# Nanobody design against a CENP-V/GFA domain-containing protein

The target is a CENP-V/GFA domain-containing protein from Mycosphaerellales.

Target sequence: MPMTATCHCGSISITAPHLPAYINDCQCGVCHRYGGAWGYYTVDEVSIDRREGASTKKYIWGDRECEFHFCEQCGGVVFWWPTEKGLAKSREMGVNTRMVDPGLLLRVERRWTFVD

Starting nanobody, numbered sequentially along the chain: QVQLVETGGGLVQPGGSLKLSCAASGSISSFNLVGWYRQAPGKQRELVATMYRDGATNSEDSVKGRFTISRDNAKNTVYLQMNSLKPEDTAVYYCNAMSLEDFPEAYWGQGTQVTVSS

A model of the two together, with the target as the first chain:
């Protein structure tokens, strides 16, 4: 059952082939401020789409292995993606499940991660 | 839109060699990563080898010393030299290119079959 995350204005979307095994409501400094609730996939399993002329901006922090992508128009954080440095270690990425129809996620386990 | 087309697959005996080619419809020097993946029947697609824009390479442990990724920017082609082939290398091999500039974009080829069998 595919899962699609879409920013509020509709300009940026990402589709995964299935619901995530769990949703990580990450409480680290960056993620709790963004409201990030991540479903994890690999970069080769997901498809990113955008409307003509639309794009994201990215925020890179800490060890510079991840970049958080937010819609240039509405500001929604739709996904994080590995940087080139991050790809050398892992092909994991995160879809922000806050951008998914909440009715689709009712039975998905939610976890809370507290990191410093 | 960039298109990637793999060629060079085939049937080969254990211990043999093959060289795969991936022709791109656009400039491959503009991508942050190019690489090869493989998928055996009933298994997940797995990374084989990657090459960064600066020419640095990385390979999975199972193919180190046997497989070499290379590229020819003038021909817009990425290669995978496969030596000392084993039956467990049997898979469909896919070319991949990824741009990480302002917006992440990934392109995949349709794949070429490699079969290593007596």
């Amino acid at each position: 059952m595919p899962m699609t995350a879409t920013c509020h204005c509709g300009s940026i979307s990402i589709t995964a082939p299935h619901l995530p095994a769990y949703i990580n409501d990450c409480q680290c400094g960056v993620c709790h401020r963004y409201g990030g609730a991540w479903g994890y996939y690999t970069v080769d399993e997901v498809s990113i789409d955008r409307r003509e002329g639309a794009s994201t901006k990215k925020y890179i922090w800490g060890d510079r292995e991840c970049e958080f992508h937010f819609c240039e128009q509405c500001g929604g954080v739709v996904f994080w993606w590995p940087t080139e440095k991050g790809l050398a270690k892992s092909r994991e990425m995160g879809v922000n499940t806050r951008m998914v129809d909440p009715g689709l996620l009712l039975r998905v386990e939610r976890r809370w991660t507290f990191v410093d | 839109q960039v298109q990637l087309v793999e060629t060079g697959g085939g049937l080969v005996q254990p211990g043999g060699s093959l060289k795969l080619s991936c022709a791109a419809s656009g400039s491959i020097s503009s991508f942050n990563l190019v690489g090869w993946y493989r998928q055996a029947p009933g298994k997940q697609r797995e990374l084989v080898a990657t090459m960064y824009r600066d020419g640095a390479t990385n390979s999975e442990d199972s193919v180190k010393g046997r497989f070499t990724i290379s590229r020819d920017n003038a021909k817009n082609t990425v290669y995978l030299q496969m030596n000392s082939l084993k039956p467990e290398d049997t898979a469909v091999y896919y070319c991949n290119a990824m741009s990480l500039e302002d917006f992440p974009e990934a392109y995949w080829g349709q794949g070429t079959q490699v079969t290593v069998s007596s």

All structures and binding outcomes here are computed rather than measured.

## The CDR3 tip and nearby loops

Round 1 pairs L33F/F103H. In CDR1, L33 only grazes target L87 and R91, while F103 in CDR3 rests against target I48, R50 and T56. The variant's predicted binding underperforms the running best, which is still the starting design. The complex cannot be modelled reliably, and either replacement could be responsible.

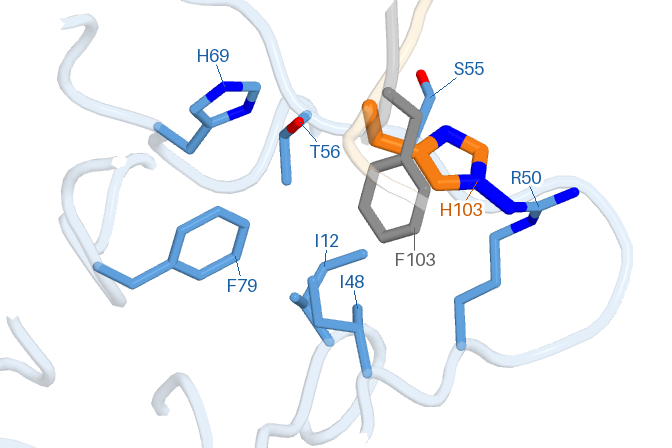
F103H near target I48, R50 and T56, with the old side chain in gray, the new one in orange and target residues in blue. Dashes in these pictures mark polar contacts in a single prediction; some don't hold up in repeat predictions, and the text doesn't count them.

Round 2 tries P104V, at a CDR3 proline that lies against the target's aromatic H69, F79 and W81. Predicted affinity stands below that of the running best. No trustworthy pose emerges. Valine is also hydrophobic, so the proline may matter for its ring shape or its restraint on the backbone.

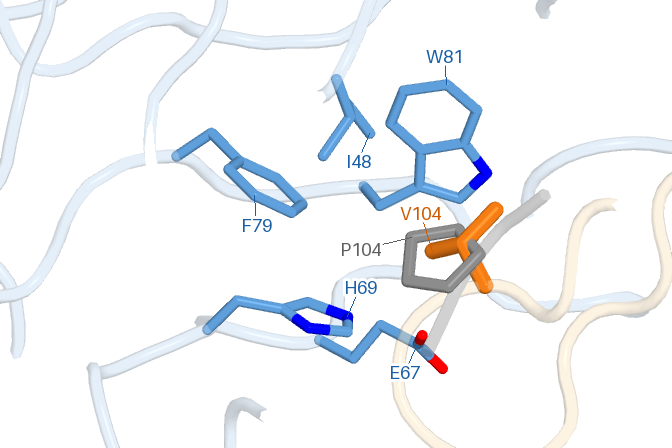
P104V beside target H69, F79 and W81.

Round 3 is F103E, changing the ring that meets target I48, R50 and T56. The variant shows reduced predicted binding. Its placement is uncertain, but a plausible reading is that the nearby arginine cannot compensate for putting a charge on a partly nonpolar surface.

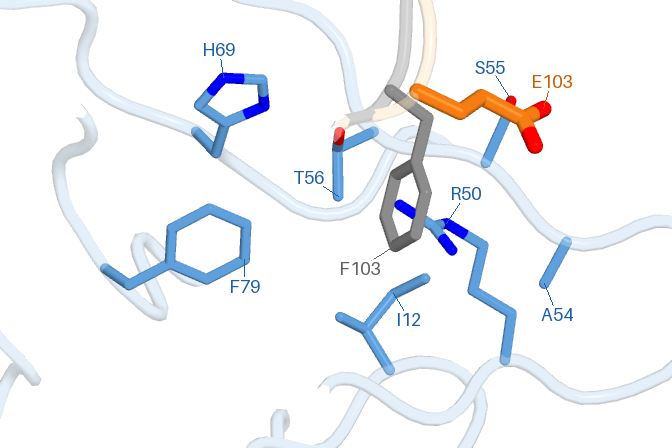
F103E with target R50, T56 and F79.

Round 4 tests F103W against the same target trio. Its modelled binding falls short of the running best, again without a dependable pose. Tryptophan keeps the aromatic character, so its extra bulk may be the problem.

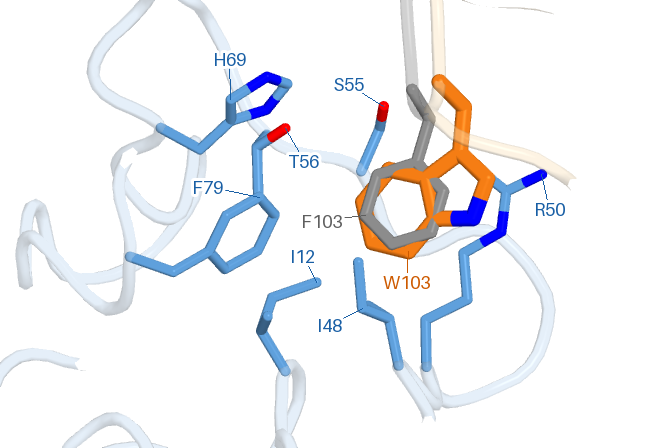
F103W among target I48, R50, T56 and F79.

Round 5 makes R53D in CDR2, where the arginine just brushes target E84. Expected affinity stands below that of the running best. The model cannot settle on a binding arrangement, though turning a positive charge negative beside a glutamate could well be repulsive.

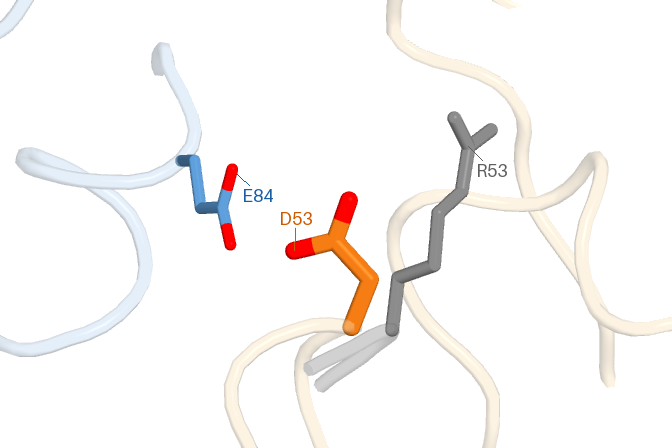
R53D next to target E84.

Round 6 combines L100E/F103D. In CDR3, L100 contacts target E84 and L87 and makes a backbone hydrogen bond to target K58, while F103 covers target I48, R50 and T56. The variant shows weaker computed binding. There is no reliable pose; trading two hydrophobic side chains for acids probably costs packing, but their effects cannot be separated.

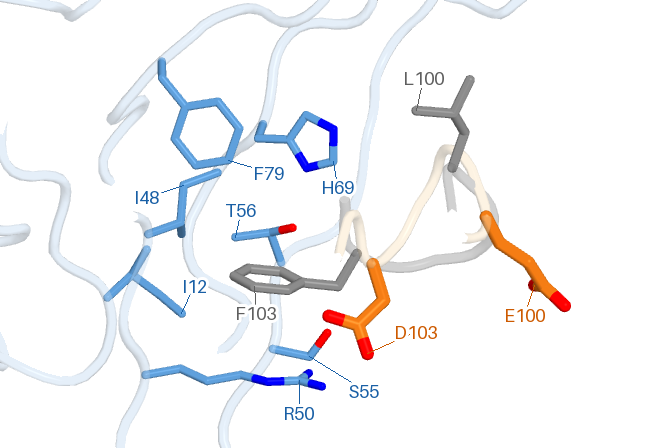
L100E/F103D laid onto the earlier design's pose, with target I48, R50 and T56.

Round 7 puts F103Q at the contact with target I48, R50 and T56. Predicted binding underperforms the running best. This pose is also unresolved, and the result suggests that even an uncharged polar group suits the site poorly. The starting design remains the running best.

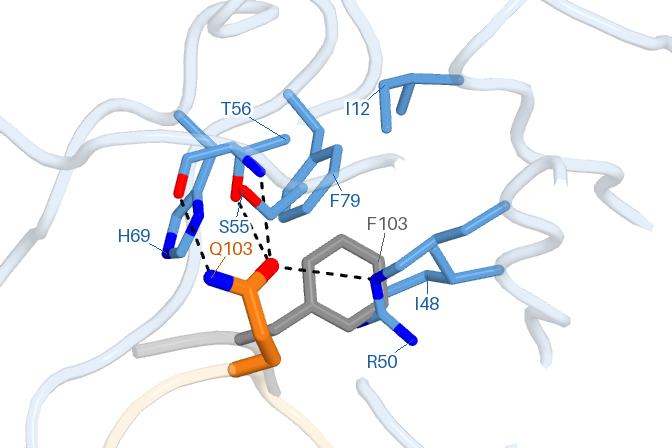
F103Q near target I48, R50 and T56.

## The CDR3 flanks and CDR2

Round 8 introduces A106Q at a CDR3 position with no lasting target contact. Predicted affinity stands far above that of the running best. The glutamine hydrogen-bonds to the backbone of target V43, in a helix. Its longer side chain apparently reaches a polar partner that alanine cannot, adding an anchor for the loop. A106Q is carried forward.

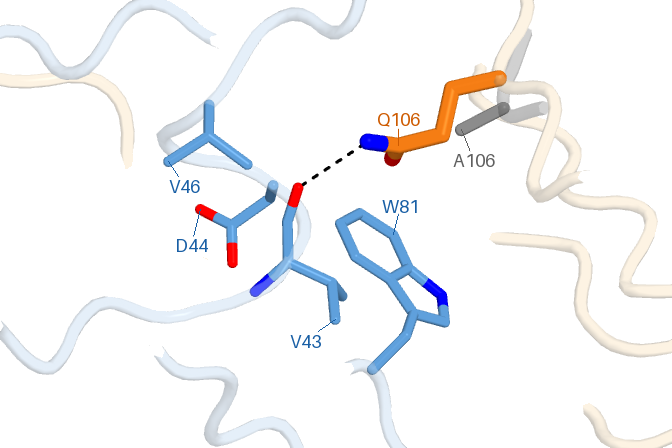
A106Q beside target V43, D44, V46 and W81.

Round 9 tries L100G, removing the leucine that leans on target E84 and L87. The variant shows greatly reduced predicted binding. Glycine makes no persistent contact, and the losses spread: binder Y37 leaves target D44, binder M98 leaves target V43, and binder E101 loses its backbone hydrogen bond to target K58. The leucine probably helps seat the whole loop, and glycine's flexibility may add to the cost.

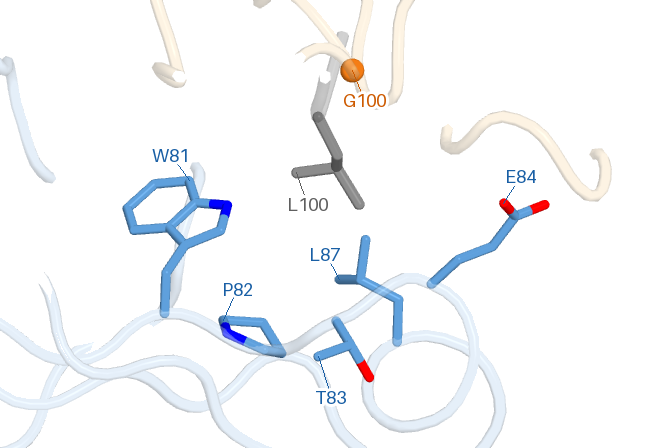
L100G opposite target E84 and L87.

Round 10 is Y52F in CDR2. The tyrosine sits against helical target residues L87 and A88 and hydrogen-bonds to the backbone of L87. The variant's modelled binding outperforms the running best. Phenylalanine gives up that bond, keeps both packing contacts and adds target E84. The ring seems to be what matters, perhaps fitting the helix better without a hydroxyl to accommodate. Y52F joins A106Q in the running best.

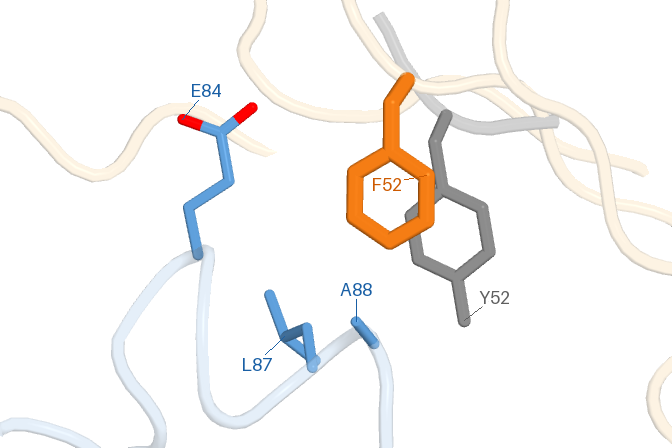
Y52F against target E84, L87 and A88.

## CDR3 along the target's strands

Round 11 makes D102G, where the CDR3 aspartate only skims target T56, K58 and H69. Computed affinity stands below that of the running best. Glycine lightly touches target K58, E67 and H69, and the pose shifts. Binder N32 gains contact with target L87, and binder L33 with target V43 and D44. Meanwhile binder Y37 loses target D44 and its hydrogen bond to R91, and binder F52 loses target E84. The cost may come from this repositioning, since the aspartate itself touches so little.

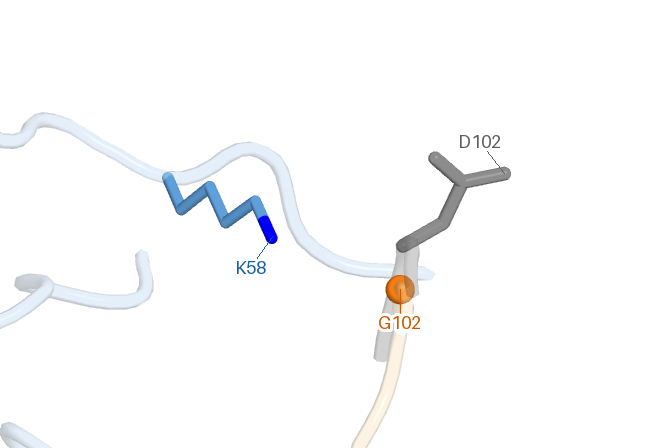
D102G near target K58.

Round 12 pairs N58K/F103I. N58 in CDR2 has no stable target contact, and F103 still meets target I48, R50 and T56. The variant shows improved predicted binding. The new lysine only grazes target A88, while the isoleucine keeps the ring's partners and adds target I12 and F79. Binder T50 now hydrogen-bonds to target R91, and binder D102 gains a salt bridge to target R50 and a hydrogen bond to S55. Binder E101 loses its backbone bond to target K58.

A compact, branched hydrophobe may fit this patch better than the polar or bulky residues tried earlier. However, neither replacement is tested alone, so the credit belongs to the pair, and both are kept.

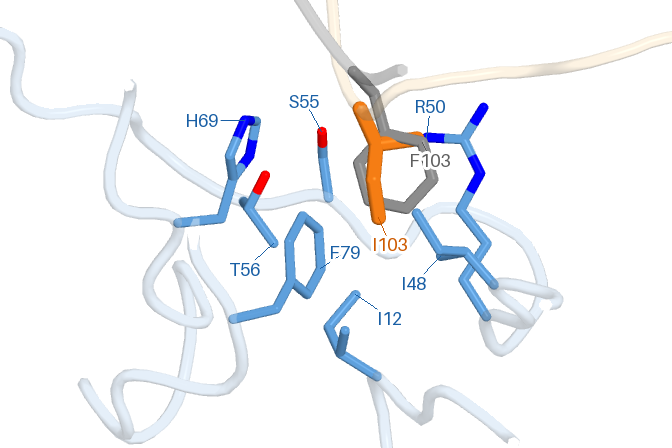
F103I among target I12, I48, R50, T56 and F79.

Round 13 returns to D102G, now that the aspartate has its salt bridge to target R50 and hydrogen bond to S55. The variant's predicted binding parallels the running best, which stays as it is. Glycine loses both bonds and makes only glancing contact with target K58, E67 and H69. The contacts do not explain why this costs so little when the same replacement hurt in round 11, but its effect seems to depend on the rest of the design.

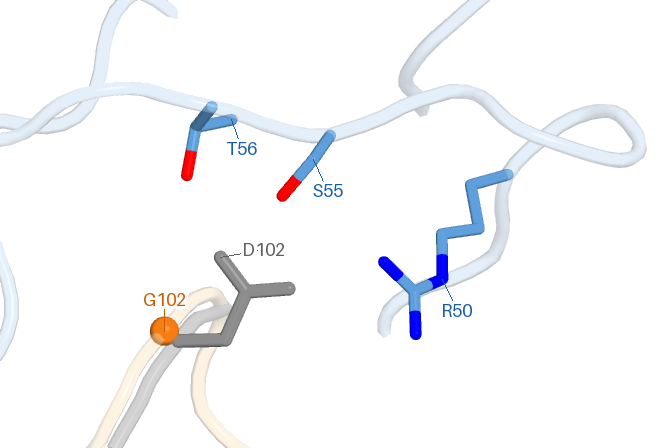
D102G beside target R50, S55 and T56.

Round 14 tests P104I, with the proline nestled against target I48, H69, F79 and W81. Expected affinity stands far below that of the running best. Isoleucine touches the same residues, but binder D102 loses its bonds to target R50 and S55, and binder I103 loses target I12. Binder L100 regains target L87 and binder E101 its backbone bond to target K58, evidently without making up the difference. Taken with P104V, this suggests that proline holds the loop in a shape these branched side chains cannot maintain.

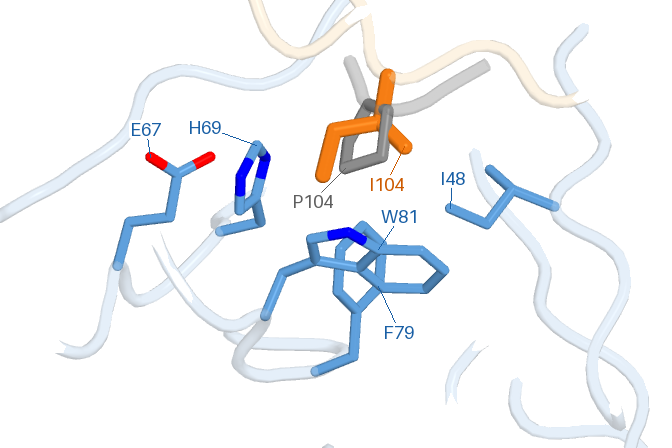
P104I against target I48, H69, F79 and W81.

## CDR1 and the target's helix

Round 15 combines L33V/D102G. L33 contacts target L87, and D102 bonds to target R50 and S55. The variant shows essentially unchanged predicted binding and is not adopted. Valine just brushes target E84 and L87, glycine skims target K58, E67 and H69, and binder R53 gains a backbone hydrogen bond to target E84. As in round 13, the aspartate looks dispensable in this background.

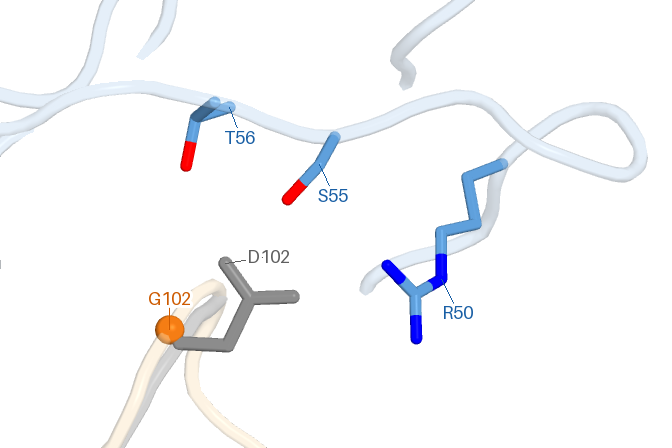
D102G, from the L33V/D102G pair, near target R50, S55 and T56.

Round 16 tries L33V alone, shortening the side chain that meets target L87. Its modelled binding is on a par with the running best, so the leucine stays. Valine makes only light contact with target E84, L87 and R91, and the backbone bond from binder R53 to target E84 appears again. That bond may offset the lost packing, or the packing may simply be worth little.

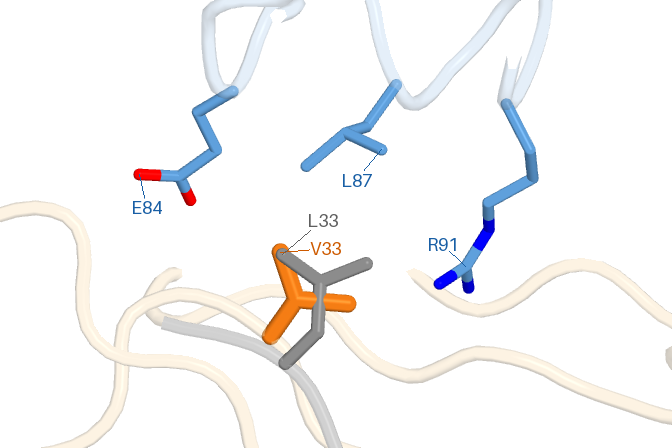
L33V near target E84, L87 and R91.

## What this target wants from a binder

The best design overall comes from round 12 and carries Y52F/N58K/F103I/A106Q. It has a confidently modelled interface and is predicted to bind far better than the start.

Final sequence: QVQLVETGGGLVQPGGSLKLSCAASGSISSFNLVGWYRQAPGKQRELVATMFRDGATKSEDSVKGRFTISRDNAKNTVYLQMNSLKPEDTAVYYCNAMSLEDIPEQYWGQGTQVTVSS

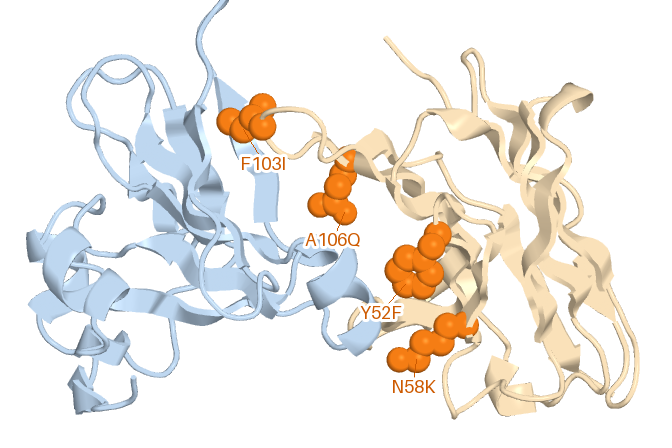
The final complex, with the target in pale blue, the binder in pale orange and side chains that differ from the start as orange spheres.

The predictions favor a firmly shaped CDR3 with a hydrophobic tip: proline at 104 against target H69, F79 and W81, and isoleucine at 103, supported only together with N58K, against target I12, I48 and F79. On the flanks, they favor leucine at 100 beside target E84 and glutamine at 106 to reach the backbone of target V43, the clearest single gain. In CDR2, phenylalanine at 52 is preferred to tyrosine against target L87 and A88.

Binder E105 forms a salt bridge with target R50, and framework Y37 and L47 engage target R91, though these positions are untested. Position 33 accepts leucine or valine, and 102 tolerates glycine only once N58K/F103I is in place.

The predictions argue against polar, acidic or oversized residues at 103, valine or isoleucine at 104, glycine at 100, and aspartate at 53 beside target E84.